# Designing a minibinder for a NadR/Ttd14 AAA domain protein

The target is a NadR/Ttd14 AAA domain-containing protein from Alphaproteobacteria.

Target sequence: MDTAPHHHPHRIGITGSAGVGKTTLAEALGGRLDLPVMAEAMRPLLEAGFDLHTLTREGHRALIRAQADALVRAMAQADGGFVTDRTPLDFAAHWLSNGFGVDDPAATEALLARAVAAMADYSAVLLLPWGCIPLEDDGVRFPNPWMQLHFQELVAGLCRRWVDPARLVIVPDRAMAPEARLDWVLRRLGPG

Starting binder sequence: SGEKVNKAYANYEAPVLVAALTLQFPGTSEEKVRREVREAFDKYVGKLTVVEIIAEIIRRLKQ

Predicted starting complex, target first:
Amino acid sequence: MDTAPHHHPHRIGITGSAGVGKTTLAEALGGRLDLPVMAEAMRPLLEAGFDLHTLTREGHRALIRAQADALVRAMAQADGGFVTDRTPLDFAAHWLSNGFGVDDPAATEALLARAVAAMADYSAVLLLPWGCIPLEDDGVRFPNPWMQLHFQELVAGLCRRWVDPARLVIVPDRAMAPEARLDWVLRRLGPG
Amino acid sequence: SGEKVNKAYANYEAPVLVAALTLQFPGTSEEKVRREVREAFDKYVGKLTVVEIIAEIIRRLKQ
Repeated sequence: MDTAPHHHPHRIGITGSAGVGKTTLAEALGGRLDLPVMAEAMRPLLEAGFDLHTLTREGHRALIRAQADALVRAMAQADGGFVTDRTPLDFAAHWLSNGFGVDDPAATEALLARAVAAMADYSAVLLLPWGCIPLEDDGVRFPNPWMQLHFQELVAGLCRRWVDPARLVIVPDRAMAPEARLDWVLRRLGPG
Repeated sequence: SGEKVNKAYANYEAPVLVAALTLQFPGTSEEKVRREVREAFDKYVGKLTVVEIIAEIIRRLKQ
């Protein structure tokens, strides 16, 4: 029985570049905390042969918006805790890293406003470091570390600017086994 | 609960899948893409992996 007034269901968002271990951590937290996990929707599509390179620039922008909208909607419709593998700000960072802020400033303002508002729904946002886990070219990931760095700095900047510092958890920039990372995060999340 | 996990998953994963496939196959209506996605998951959930189900949908949409 929880009698403390600040104990609420955990709503945890995990953010950072591709390949930094978000999915592994999301599944581990979901299991440990008995929370549903909202997995990355695009990964199984890419593994099944969907080719982002066949999209026009407008199609790519539309797909980023669709992902952000779908995640925000799913979060709004949830009536308990959850873990999300990515956050609405991850999609804003993809939007910006692809230059769509130059193409359509008004659409960018709308996407950012919606994404930032949705971030308030998290009890914790976990920003994973870039460079701790070796990147492999598996045919579905971006093997260019400079694109990953670019994304990382954008999403970190968005988080620092618009996520309440009390809720933003900066995961240490050091190599940790998956269990050690999970334990570190659990200690920072506190009771409840 | 497990019911709420499934609803959140359906509200997030399925719309993204439909959006992506509609963009990849512009000669196919969004309604038909949505139907193909629903029918494939209804038929193959528990029998194929999610990746295998999506690959089957892509094969059907190419026809």

All structures and binding changes here are computed predictions, not laboratory measurements.

## 1. A20L

What happens when leucine replaces alanine 20 in the binder's first helix?

Prediction: Modelled affinity is far lower, so the start remains the working design. A20 rests against target L45, F50 and L63. Leucine may be too large for this hydrophobic spot, but the variant cannot be placed reliably, so its contacts are unknown.

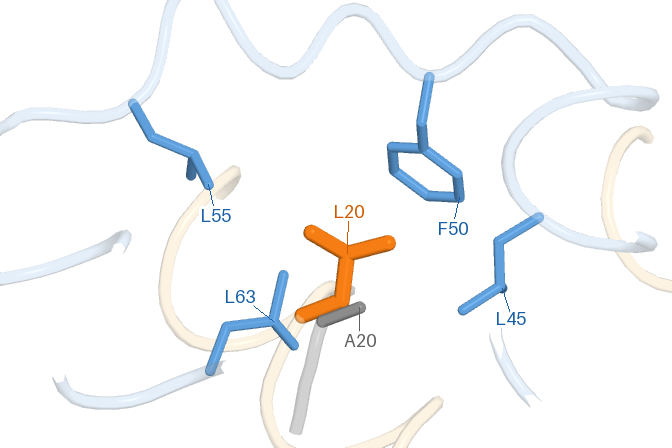
A20L beside target L45, F50, L55 and L63, with the old side chain gray, the new one orange and target residues blue. Throughout, dashed lines are the polar contacts of just the one model drawn; the description keeps to bonds found in a majority of the models.

## 2. V50G

How does the binder fare without the valine side chain at position 50, in helix 3?

Prediction: V50G is expected to help, and joins the working design. Valine leans on target P44, which glycine only grazes. Binder Y12 gains a hydrogen bond to the target's A39 backbone, while contacts with target A74 and L63 are lost. Removing bulk may let the binder settle differently.

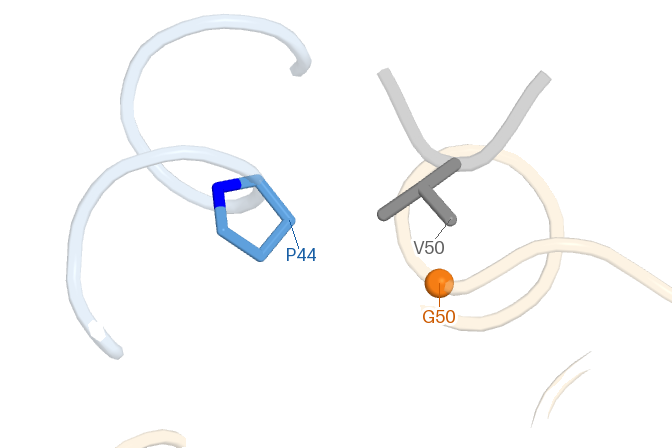
V50G beside target P44.

## 3. E13L

What does exchanging glutamate for leucine in helix 1 do?

Prediction: Predicted binding is improved, and E13L is carried forward. Leucine keeps glutamate's contact with target A41 and adds P44, nonpolar neighbors that probably prefer an uncharged partner. Binder Y9 now touches target A39 and takes over the backbone hydrogen bond from Y12.

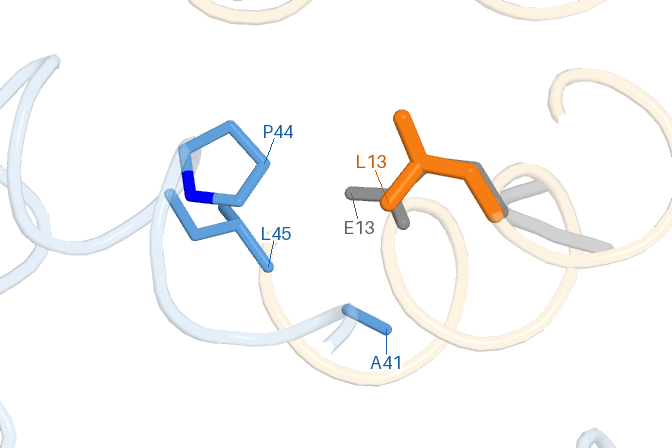
E13L with target A41, P44 and L45.

## 4. I54D

How does aspartate compare with isoleucine at position 54 of helix 3?

Prediction: It underperforms the working design in silico. Isoleucine covers target P44, L45 and A48, whereas aspartate keeps only L45, hydrogen-bonding to its backbone. That bond probably cannot repay the cost of putting a charge on a nonpolar patch.

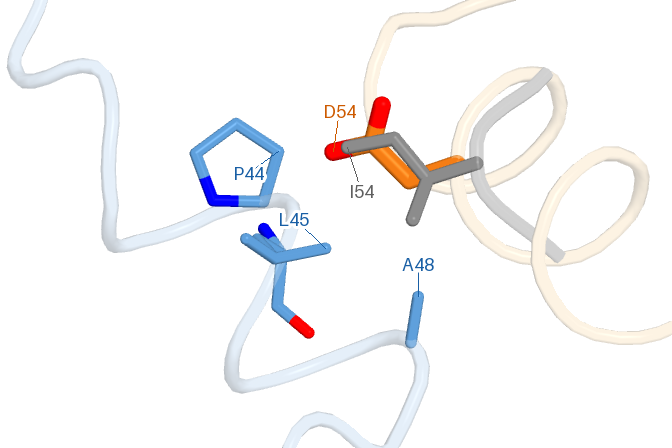
I54D with target P44, L45 and A48.

## 5. L23V

What follows from shortening leucine 23, in helix 1, to valine?

Prediction: Predicted affinity is lower, so leucine stays. Both side chains touch target L55 and G59, and the contacts do not explain the difference.

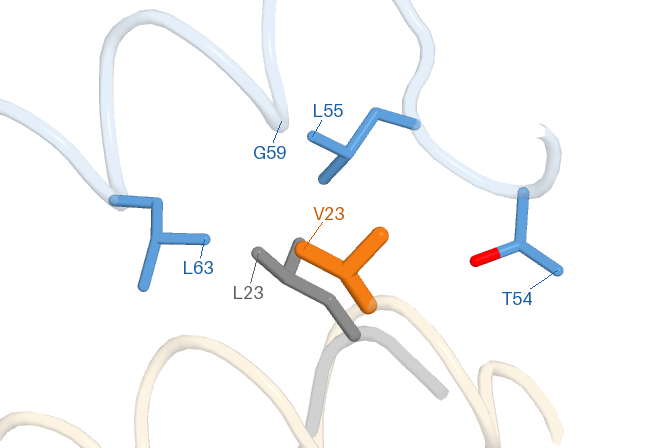
L23V near target T54, L55, G59 and L63.

## 6. A20Q

How does polar glutamine do in place of the binder's A20?

Prediction: It comes out far behind in the prediction. Glutamine retains alanine's contacts with target L45 and F50 and also reaches L63. A longer side chain ending in an amide likely fits poorly among these hydrophobic residues.

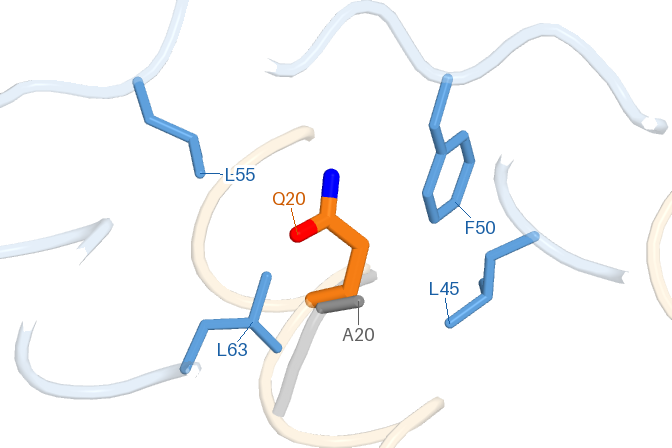
A20Q among target L45, F50, L55 and L63.

## 7. V16L

What if valine 16, midway along helix 1, grows into leucine?

Prediction: The mutation is expected to hurt, and valine is kept. Leucine still meets target A41 and Q67 and adds A66. With no contact lost, the cause is unclear, though valine's compact shape may fit better.

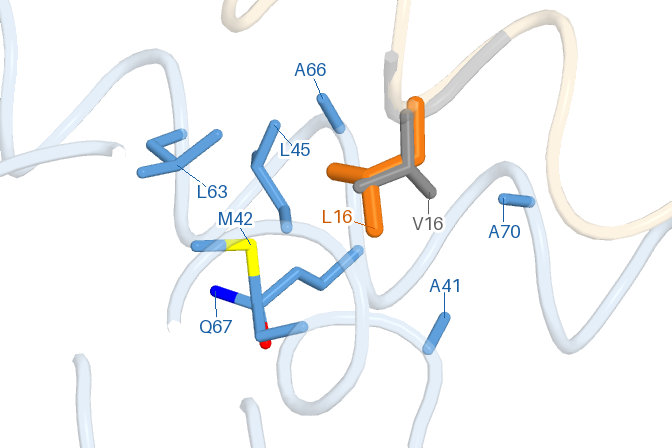
V16L near target A41, A66 and Q67.

## 8. Y9N

What is the effect of trading tyrosine 9, early in helix 1, for asparagine?

Prediction: Predicted binding is reduced. Asparagine preserves the hydrogen bond to the target's A39 backbone and adds one to V37, but loses tyrosine's packing against A39. The ring's surface may be worth more than the added bond.

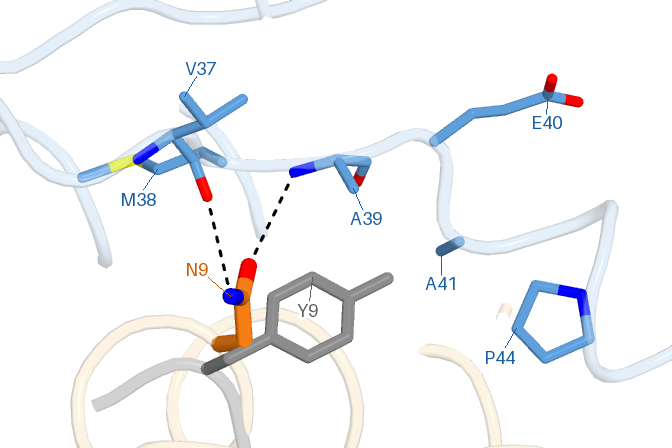
Y9N alongside target V37, M38, A39 and E40.

## 9. L13K

How does the binder respond to a positively charged lysine at position 13?

Prediction: Computed affinity is much lower than with leucine. Lysine keeps target A41 and hydrogen-bonds to the backbone of A39 and E40, but gives up P44. Binder Y9 loses its hold on target A39, and Y12 on A41, suggesting that lysine disturbs its neighbors.

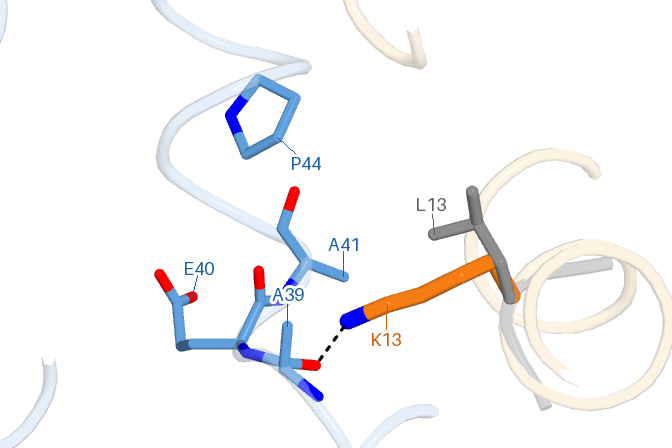
L13K with target A39, E40, A41 and P44.

## 10. L13F

What about aromatic phenylalanine at the same position?

Prediction: It underperforms leucine by a wide margin in silico. The ring keeps target A41 and P44 and adds L45. However, binder Y9 leaves target A39, and Y12 trades its A41 contact for a hydrogen bond to the A39 backbone. The bulk may unsettle packing along this target loop.

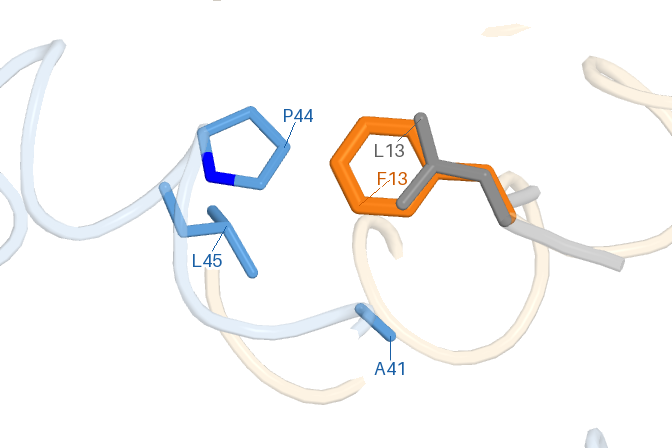
L13F with target A41, P44 and L45.

## 11. A20I

Does branched, hydrophobic isoleucine help or hurt at binder position 20?

Prediction: It is expected to hurt, so alanine stays. Isoleucine adds target L63 to alanine's L45 and F50, and binder P15 and L21 pick up contacts too. More contact need not mean a better fit, and this site may simply lack room.

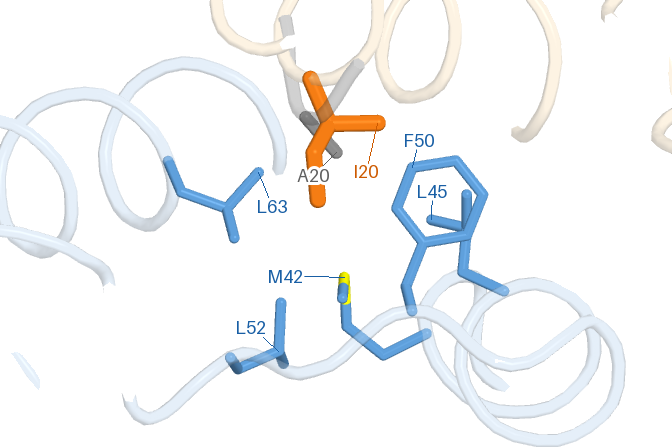
A20I among target L45, F50 and L63.

## 12. V16K

What happens with lysine in place of the binder's V16?

Prediction: Predicted binding is sharply reduced. Lysine keeps target A41 and Q67, adds A70 and hydrogen-bonds to the A39 backbone, while its own backbone bonds to Q67. Binder Y9 loses its bond to target A39, and Y12 loses A41 and A70. Burying a long, charged side chain probably outweighs the gains.

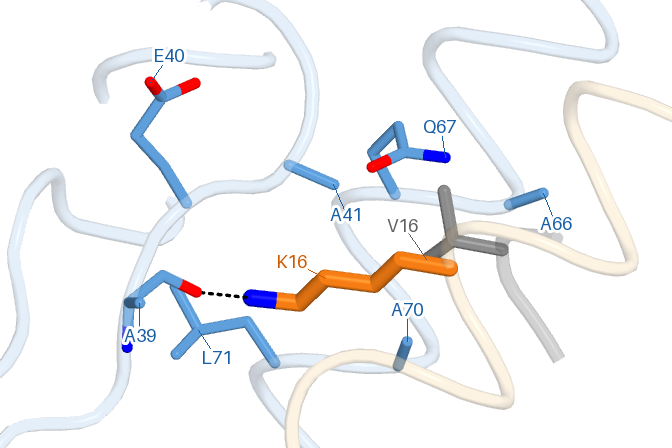
V16K near target A39, A41, Q67 and A70.

## 13. V16P

How does proline compare with valine there?

Prediction: Proline falls far behind in the prediction. It holds target Q67 but exchanges A41 for A66 and A70. Lacking a backbone amide hydrogen, it may also distort helix 1, especially right after binder P15.

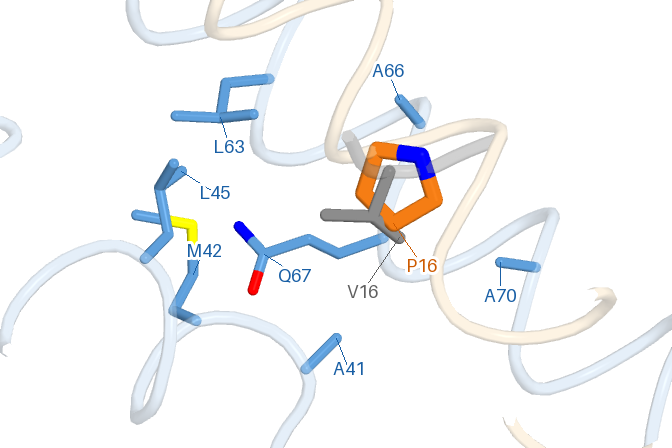
V16P near target A41, A66, Q67 and A70.

## 14. L13Y

What does tyrosine, a ring with a hydroxyl, do at binder position 13?

Prediction: Predicted affinity is far lower, and leucine remains. Tyrosine retains target A41 and P44 and hydrogen-bonds to the E40 backbone. Binder Y9 comes away from target A39, ceding its hydrogen bond to Y12. As with phenylalanine, the ring seems too bulky.

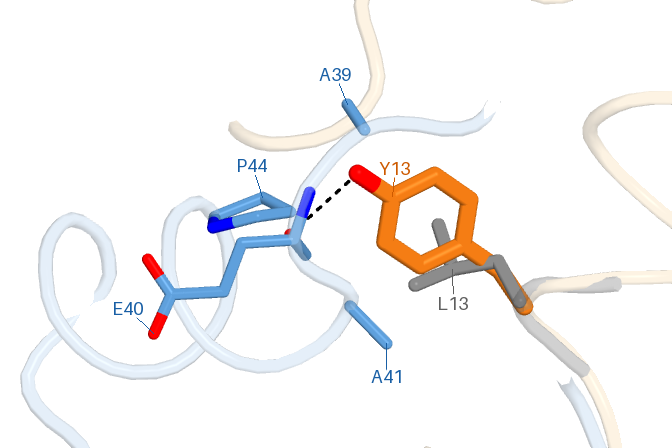
L13Y with target A39, E40, A41 and P44.

## 15. A20E

How does negatively charged glutamate fare at binder position 20?

Prediction: It underperforms alanine in silico. Glutamate keeps target L45 but swaps F50 for L63, and binder L23 loses target L55. New contacts from binder N6 and A8 apparently cannot offset a larger, charged residue in hydrophobic surroundings.

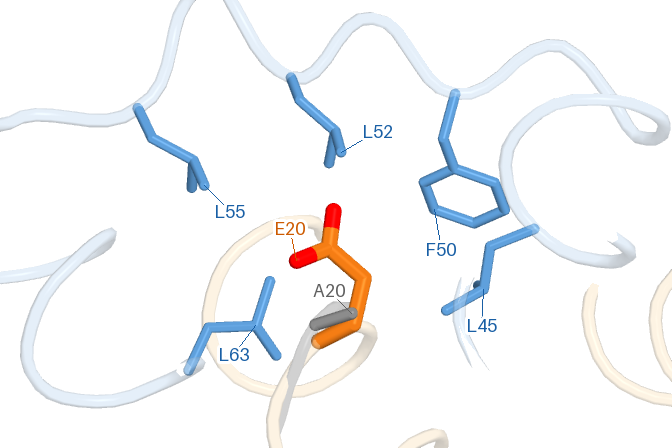
A20E among target L45, F50, L55 and L63.

## 16. L17A

What comes of trimming leucine 17, in helix 1, to alanine?

Prediction: The variant comes out ahead in the prediction and becomes the working design. Leucine lies against target L45, which alanine hardly reaches. Binder N6 gains a hydrogen bond to the target's V37 backbone, A8 meets M38, and Y9 moves its backbone bond from A39 to E40. Although binder Y12 loses target A74 and I54 loses P44, the smaller residue may let the helix seat better.

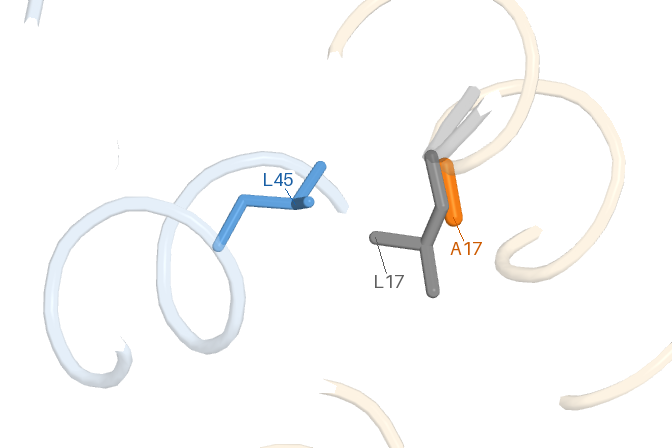
L17A beside target L45.

## What this target wants from a binder

The best design combines V50G, E13L and L17A. Its predicted binding is greatly improved over the start, and its interface is modelled with confidence.

Final sequence: SGEKVNKAYANYLAPVAVAALTLQFPGTSEEKVRREVREAFDKYVGKLTGVEIIAEIIRRLKQ

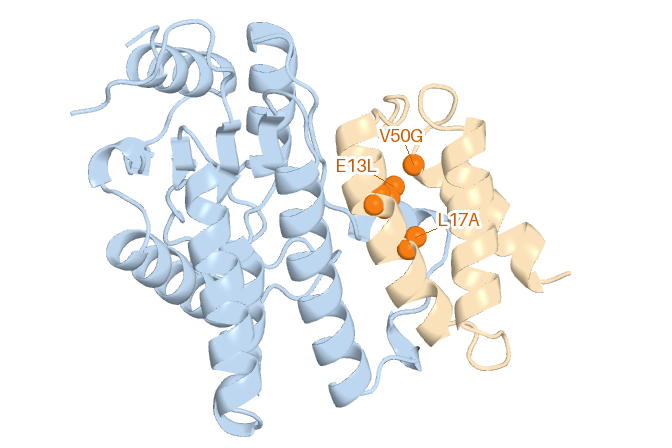
The final complex, with the target pale blue, the binder pale orange and side chains that differ from the start as orange spheres.

The predictions favor a largely nonpolar face on binder helix 1. Y9, Y12 and L13 cover the target stretch from M38 to P44, with N6 and Y9 hydrogen-bonding to the backbone of target V37 and E40. Binder V16 sits between target A41 and Q67, A20 against L45 and F50, and L23 against L55 and G59. From helix 3, V51, I54 and I58 gather around target A48.

Among the residues tried, the predictions prefer tyrosine at binder position 9, leucine at 13 and 23, valine at 16 and isoleucine at 54. Small residues do best elsewhere: alanine at 17 and 20, and glycine at 50.

They disfavor the charges tried at 13, 16, 20 and 54, aromatic rings at 13, leucine or proline at 16, and every enlargement tried at 20. A side chain of suitable size and polarity appears to count for more in predicted binding than an extra contact or hydrogen bond.